Mutations in a minibinder against phosphoglycolate phosphatase

The starting design is a 76-residue, three-helix minibinder that rests its second and third helices, and the loop between them, against phosphoglycolate phosphatase from Pseudobutyrivibrio. All structures and binding outcomes described here are computed rather than measured.

Target sequence: MSKIRTDGIIFDMDGTIWDNIPVFAGSWTRAAKEMGYDVVFTPKMLMGLFGKTMTDIADASIPDSDPAKRYKTLELCEEYEMADLAVSDMDTTYPGLEDVLEDLSKRTKLYIVSNCQAGYIETYLERTGHGKYFTDFICYGDNGLGKADNIKGLVAKNNIQHPVYLGDIQGDKDACDKAGVDFIWAAYGYGDSIDSYVAKIDDISELKEIIE

Starting design: MDPEEMFEEVIREARRQFRDNPEDRAILEKVIRRQQRRIREVRPHLRERMARQARINLPAVMRVLQRQIDLARRAQ

Folding the sequences together gives this model.
């Protein structure tokens, strides 16, 4: 396995550093029911939706012709997931993550770019204490920009010369193509096929071995 | 407002909400100390963003604190 030289590793969230689907399936189903929809969000459905922006998820999953009602429903899903995550006892990070972050932060700079709602990254950092490992982060909820634009913006802001992105779905790869950033596939996440990548890892701990 | 002032605001509200039971208050102070240690290790510009989100999400923060107190009481 060839080593990758980088001055900035950019992480996705869901399906890459943690898996909250066991918590969120109930949260989203409860929110949809409260809005009057008979949608049941199964874990399999959420695996197919996560990584998209919240408006794209609403358009794909809420059976209402009115976009305002779809978006309001996803706002409630977002509210309920944050409430349930806040009180969950479950450690949902992928095993070995902290050791990887500690090691790599000594060798390069670490970042987060996600299509998640505002506050979601901060919740991760508060729950885990991993904030000390990261240099910067941004998400869709912070500015309304999709993943490709947020990757480009973060790379420019931080003067990253050789960025790489770690993500788990084809949408992440597509965003990397638009941003001109190399993609490492976290094959342990939610995606099942990716058209191309500079490396594939089957466990987060392998990242330590492929980064110079 | 600087991030330390924003966190102090959240802490004051938590102390106000959980002031009536000394056992609950003792658990709260342990949680506060842990979070303060974690925040001190975060880069300054990220502290501001974390503090801003904690203020925006104050009701959720209070629910987390209530749950942590409930769990700690059951473990005693």
């Amino acid at each position: 396995m060839s080593k990758i030289r980088t001055d900035g590793i950019i992480f996705d969230m869901d399906g890459t550093i943690w898996d909250n689907i066991p918590v969120f399936a109930g949260s989203w189903t409860r929110a949809a029911k409260e809005m009057g929809y008979d949608v049941v969000f199964t874990p399999k459905m959420l695996m197919g939706l996560f990584g998209k922006t919240m408006t794209d998820i609403a358009d794909a999953s809420i059976p209402d012709s009115d976009p305002a009602k779809r978006y309001k429903t996803l706002e409630l899903c977002e509210e309920y997931e944050m409430a349930d995550l806040a009180v969950s006892d479950m450690d949902t990070t992928y095993p070995g993550l902290e050791d990887v972050l500690e090691d790599l932060s000594k060798r390069t700079k670490l970042y987060i770019v996600s299509n998640c709602q505002a506050g979601y990254i901060e919740t991760y950092l508060e729950r885990t204490g991993h904030g000390k490992y990261f240099t910067d982060f941004i998400c869709y909820g912070d500015n309304g920009l999709g993943k490709a634009d947020n990757i480009k913006g973060l790379v420019a802001k931080n003067n990253i010369q050789h960025p790489v992105y770690l993500g788990d779905i084809q949408g992440d790869k597509d965003a990397c193509d638009k941003a001109g950033v190399d993609f490492i596939w976290a094959a342990y996440g939610y995606g099942d096929s990716i058209d191309s990548y500079v490396a594939k890892i089957d466990d987060i701990s392998e990242l330590k071995e492929i980064i110079e | 407002m600087d991030p330390e002032e924003m966190f102090e605001e959240v802490i004051r509200e938590a102390r106000r909400q959980f002031r009536d039971n000394p056992e609950d208050r003792a658990i709260l102070e342990k949680v506060i100390r842990r979070q303060q240690r974690r925040i001190r290790e975060v880069r300054p510009h990220l502290r501001e963003r974390m503090a801003r989100q904690a203020r925006i999400n104050l009701p959720a923060v209070m629910r987390v604190l209530q749950r942590q107190i409930d769990l700690a009481r059951r473990a005693q």

The binder's third helix lays Leu46, Arg49, Met50 and Gln53 across a target patch that includes Glu122, Leu125 and Phe137, while its Val64 and Arg67 reach target Ala86 and Val87. Binder Arg38, Arg43 and His45 hydrogen-bond to the target backbone. Each variant is compared with its parent, the best design up to that point.

(1) The R63F variant is predicted to bind the target worse. On the third helix, binder Arg63 only grazes target Ala83 and Val87, and phenylalanine merely brushes Ala86. The mutation may give up a charge without burying the ring in return.

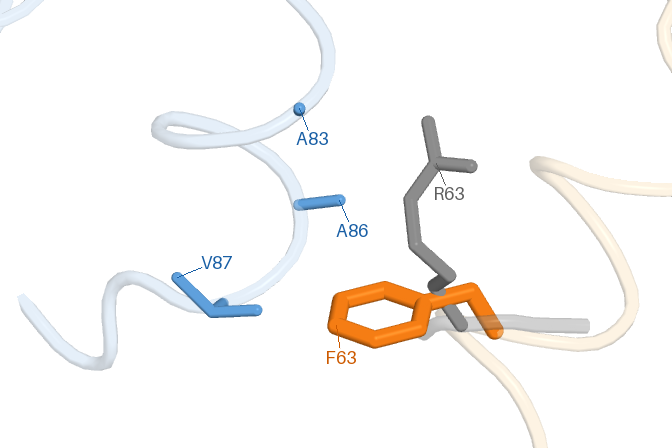
R63F beside target Ala83, Ala86 and Val87, with the old side chain gray, the new one orange and target residues blue. Here and below, any dashes link polar atoms that lie close in one sampled model; only those that persist from model to model count as bonds in the text.

(2) V31L with A60L leaves the design a stronger predicted binder, and it becomes the parent. Binder Ala60 hardly reaches target Ala86, whereas leucine extends from the third helix onto Met82, Ala83 and Ala86. Position 31, on the second helix, has no lasting target contact with either side chain. Better coverage of this nonpolar patch is a plausible cause, although neither mutation is tested alone.

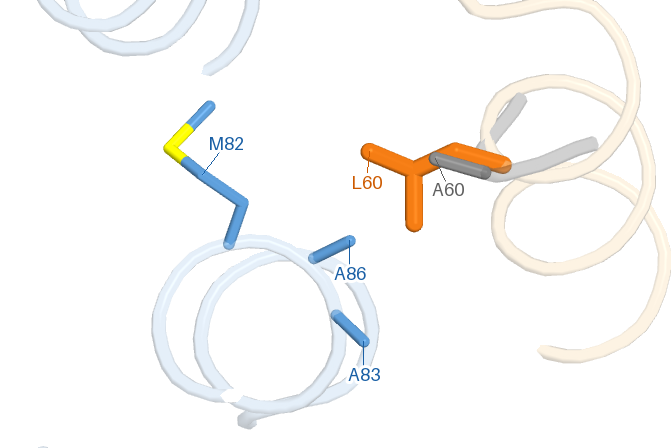
A60L beside target Met82, Ala83 and Ala86.

(3) R38L and H45T, applied to this parent, yield a far looser binder in the prediction. In the parent, Arg38 and His45 flank the binder's loop and hydrogen-bond to the backbone of target Glu126 and Thr135, respectively. Leucine's side chain cannot form such a bond, and threonine may be too short. The variant cannot be placed reliably on the target, so its own contacts are unknown.

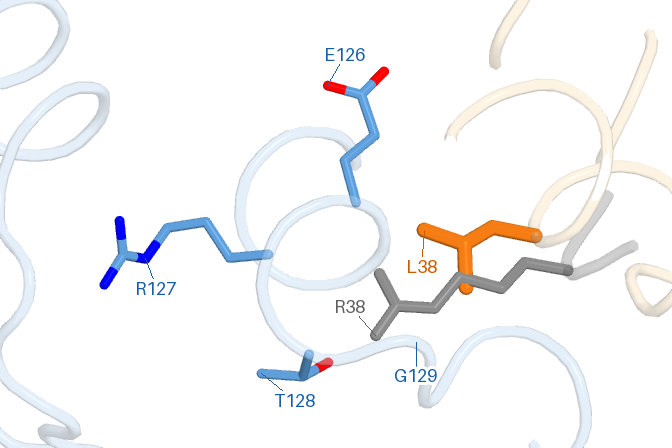
R38L near target Glu126, Arg127, Thr128 and Gly129.

(4) L60F is expected to render the binder less sticky toward the target. Phenylalanine keeps target Met82 and Ala83 but trades Ala86 for Glu79. New contacts elsewhere, including a salt bridge from binder Arg63 to target Glu79, do not explain the decline. The rigid ring may fit this helical surface less well than leucine.

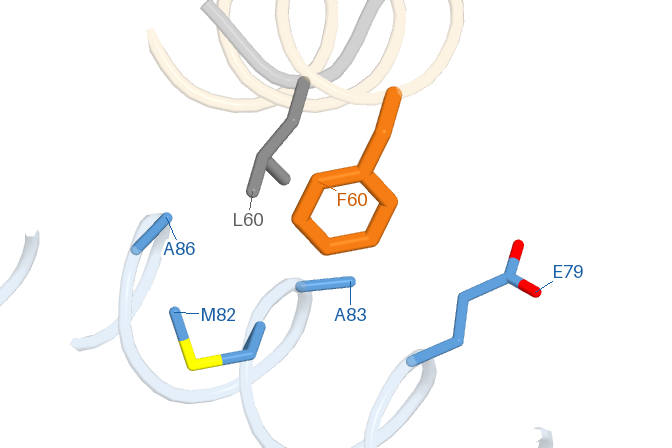
L60F with target Glu79, Met82, Ala83 and Ala86.

(5) The predicted interface for E41S, H45E, L46K and R63G together is far worse than the parent's. No dependable binding arrangement emerges. In the parent, binder Glu41 pairs with target Lys132, His45 bonds to the Thr135 backbone, Leu46 rests on Phe137, and Arg63 makes only glancing contact. Replacing a nonpolar partner of the target's aromatic ring with lysine could be costly, but the four effects cannot be separated.

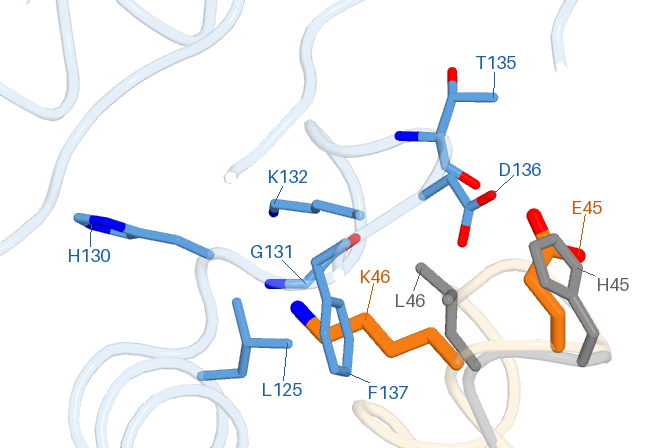
L46K and H45E laid onto the parent's pose, near target Lys132, Thr135, Asp136 and Phe137.

(6) The variant with E13R and Q53F is predicted to bind far worse. Binder position 13, on the first helix, has no stable target contact before or after. Phe53 meets target Gly119 and Glu122 as glutamine does, while binder Leu60 loses target Ala83. A bulky nonpolar ring may be a poor neighbor for the glutamate, though the charge reversal at position 13 could also contribute.

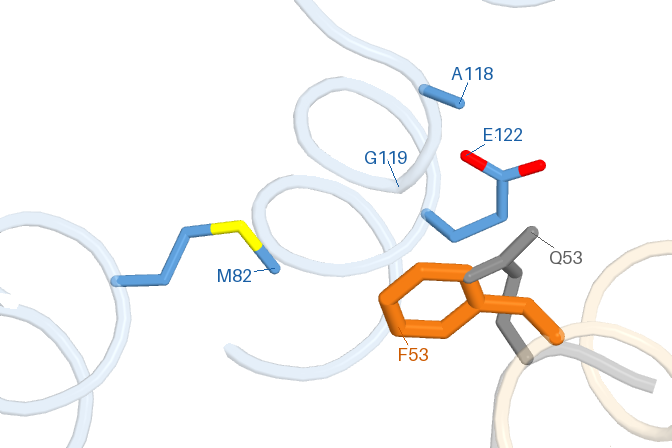
Q53F near target Met82, Ala118, Gly119 and Glu122.

(7) V10A leaves the design a far stronger predicted binder and is carried forward. Neither side chain at this first-helix position holds a target contact, yet the binder shifts on the target. Its second helix gains contacts: Ile27 meets target Val87, Lys30 forms a salt bridge with target Asp89, and Arg34 bonds to the backbone of target Ala86. Binder Glu41 releases target Lys132, and binder Arg43 no longer lies against target Thr135. The smaller residue may let the binder's helices settle differently against one another.

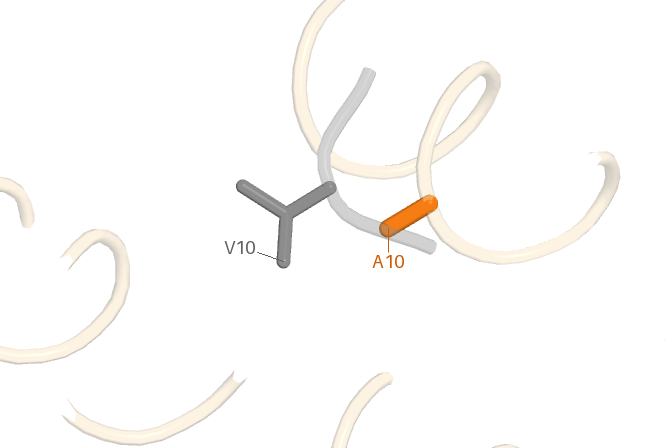
V10A with the old binder laid onto the new pose and no target residue close enough to be drawn.

(8) D2S, R38S, P59E and L60V, applied together, yield a tighter predicted binder, which becomes the parent. Binder Ser38 hydrogen-bonds to the backbone of target Leu125 as well as Glu126, and Val60 keeps the target contacts that leucine has in the shifted pose, with Glu79, Met82 and Ala83. Binder Leu31 now touches target Ala86, and binder Arg34 lies against target Glu126 and Arg127. Binder positions 2 and 59 stay out of steady contact. The second helix may sit more snugly, but no single mutation can be credited.

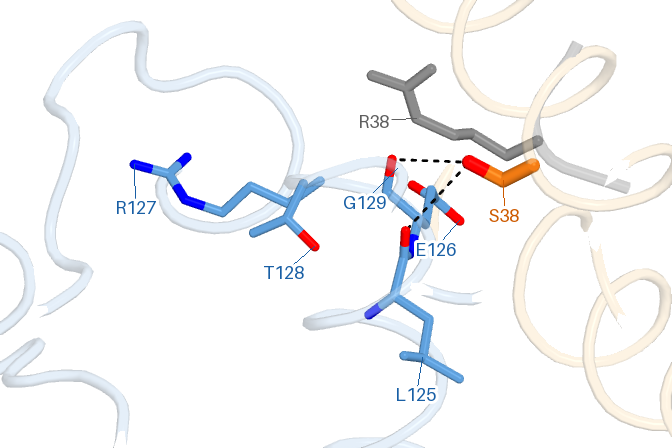
R38S beside target Leu125, Glu126, Arg127 and Gly129.

(9) Q17R, P22A, S38R and V60L are modelled to leave the binder about as sticky as before, so the parent stays. Binder Arg38 gives up the backbone bond to target Leu125 but regains Gly129, and binder Arg34 forms a salt bridge with target Glu126. Binder Leu60 touches the same residues as valine, and positions 17 and 22 make no lasting contact. Gains and losses appear to balance, suggesting that neither Ser38 nor Val60 is indispensable.

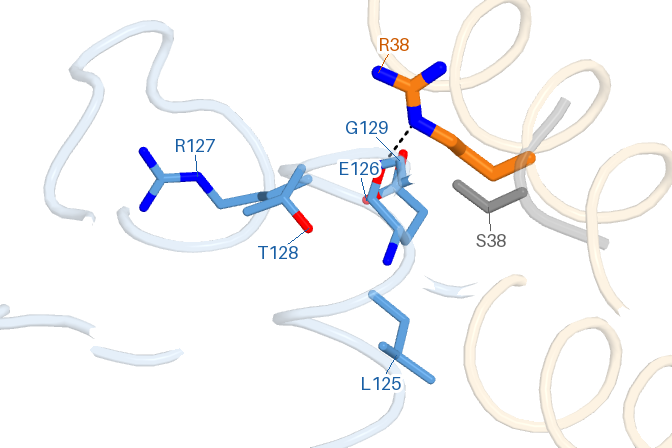
S38R beside target Leu125, Glu126, Arg127 and Gly129.

(10) The computed interface for L46H with Q53Y is far worse than the parent's. Binder His46 still meets target Phe137, and Tyr53 adds contact with target Ala118 and a hydrogen bond to Asp142. However, binder Ser38 and His45 lose their bonds to the target backbone. The larger residue at 53, the more polar one at 46, or both may displace these anchors.

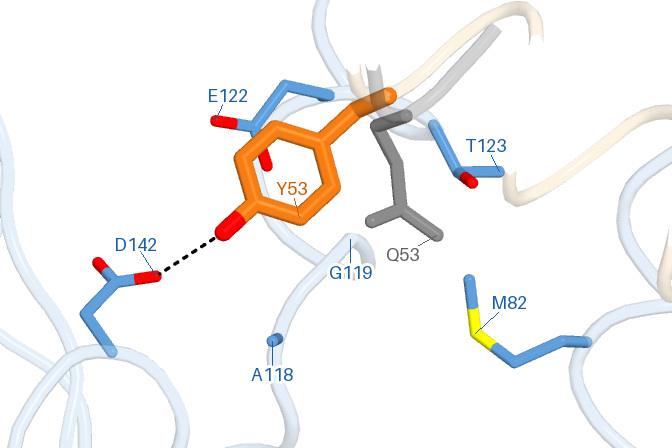
Q53Y among target Ala118, Gly119, Glu122 and Asp142.

(11) The variant with V42L and L71F is predicted to bind worse. Binder position 42, in the loop, still touches target Gly131, and position 71, late in the third helix, still touches target Glu34. Binder Arg43 even gains a bond to the backbone of target Phe134. The added bulk finds no new partner, but the contacts leave the decline unexplained.

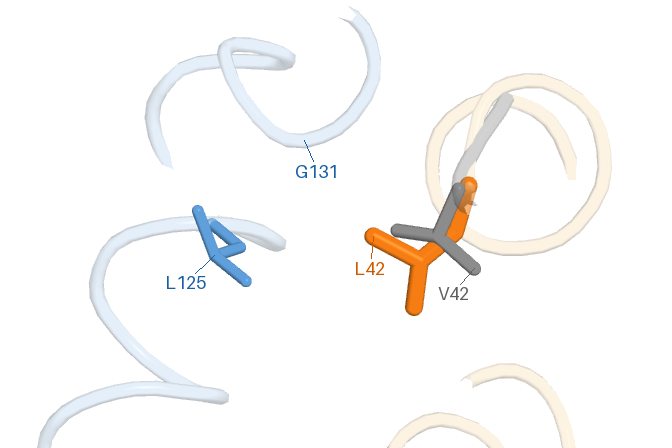
V42L near target Leu125 and Gly131.

(12) M50L leaves an about equally good predicted binder and is not carried forward. Leucine retains target Glu122 and Leu125 and exchanges Glu126 for Phe137, while binder Ser38 loses its bond to the Glu126 backbone. The new nonpolar contact may offset that loss.

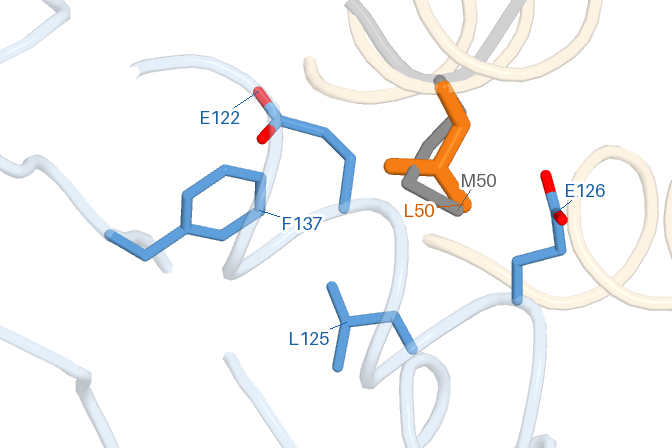
M50L among target Glu122, Leu125, Glu126 and Phe137.

(13) Q53N, applied alone, yields a looser predicted binder. Asparagine keeps target Gly119 and Glu122 and adds a hydrogen bond to the latter. However, binder Gln35 loses its hydrogen bond to target Glu126, Met50 leaves that same residue, and binder Arg34 leaves target Arg127. Accommodating the shorter amide may draw the binder away from these neighbors.

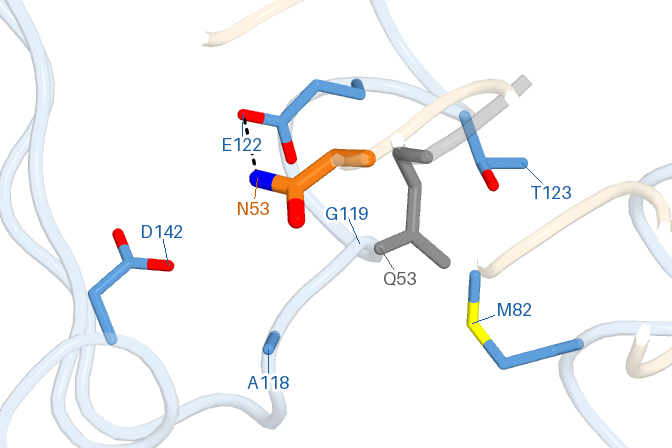
Q53N near target Gly119, Glu122, Thr123 and Asp142.

(14) Q35Y is expected to render the binder less sticky. On the second helix, binder Gln35 both lies against target Glu126 and hydrogen-bonds to it, whereas tyrosine keeps only the packing. Binder Ser38 also loses its bonds to the target backbone, perhaps through crowding by the ring. A new bond from binder Arg67 to target Tyr80 apparently does not compensate.

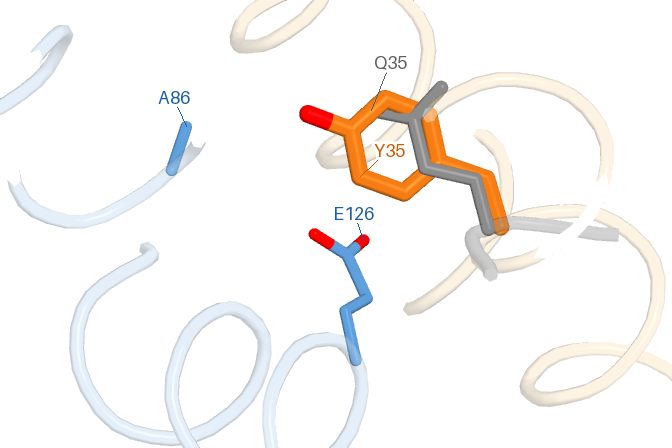
Q35Y with target Ala86 and Glu126.

(15) The predicted interface for K30G is about equal to that of the parent, which is retained. Glycine removes the salt bridge from binder Lys30 to target Asp89 and puts no steady contact in its place. That ion pair may contribute little, as is common where water competes for the charges.

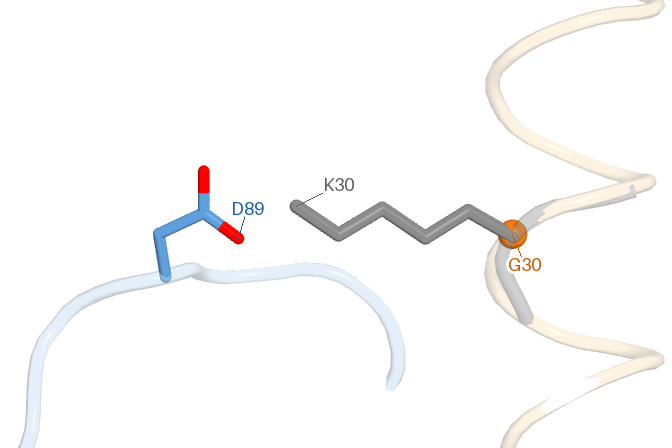
K30G beside target Asp89.

The best design overall is variant 8, which is predicted to bind far better than the start and has a confidently modelled interface. It differs from the start by D2S, V10A, V31L, R38S, P59E and A60V.

Final design: MSPEEMFEEAIREARRQFRDNPEDRAILEKLIRRQQRSIREVRPHLRERMARQARINLEVVMRVLQRQIDLARRAQ

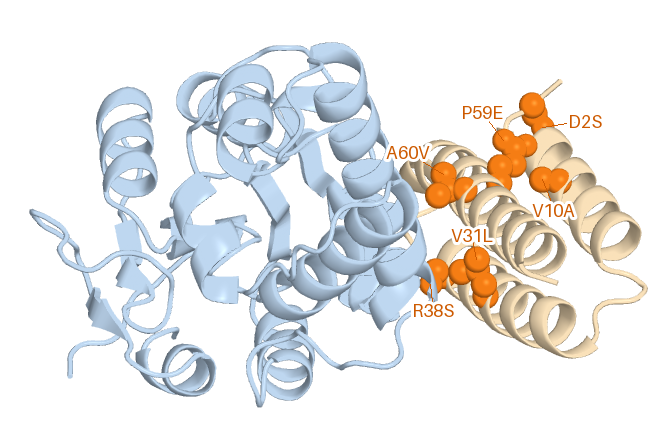
The final complex, with the target pale blue, the binder pale orange and side chains that differ from the start as orange spheres.

The predictions favor a binder that engages this target with both its second and third helices. Aliphatic residues at binder positions 27, 31, 60, 61 and 64 cover the target helix bearing Met82, Ala83, Ala86 and Val87, with valine or leucine suiting position 60. Binder Leu46 rests on target Phe137, and methionine or leucine at binder position 50 covers target Leu125. Away from the interface, alanine is strongly favored over valine at binder position 10.

Around the target's acidic residues, the predictions favor polar partners of suitable length. Binder Gln35 and Asn57 hydrogen-bond to target Glu126, and binder Gln53 lies against target Glu122. Binder Arg49 pairs with target Glu122 and Asp142, and binder Arg63 and Arg67 with target Glu79. Serine or arginine at binder position 38, together with His45, holds the target backbone, whereas the salt bridge from binder Lys30 appears optional. The predictions disfavor shortening Gln53 and placing aromatic rings at binder positions 35, 60 and 63, and probably at 53, where rings are tested only alongside other mutations.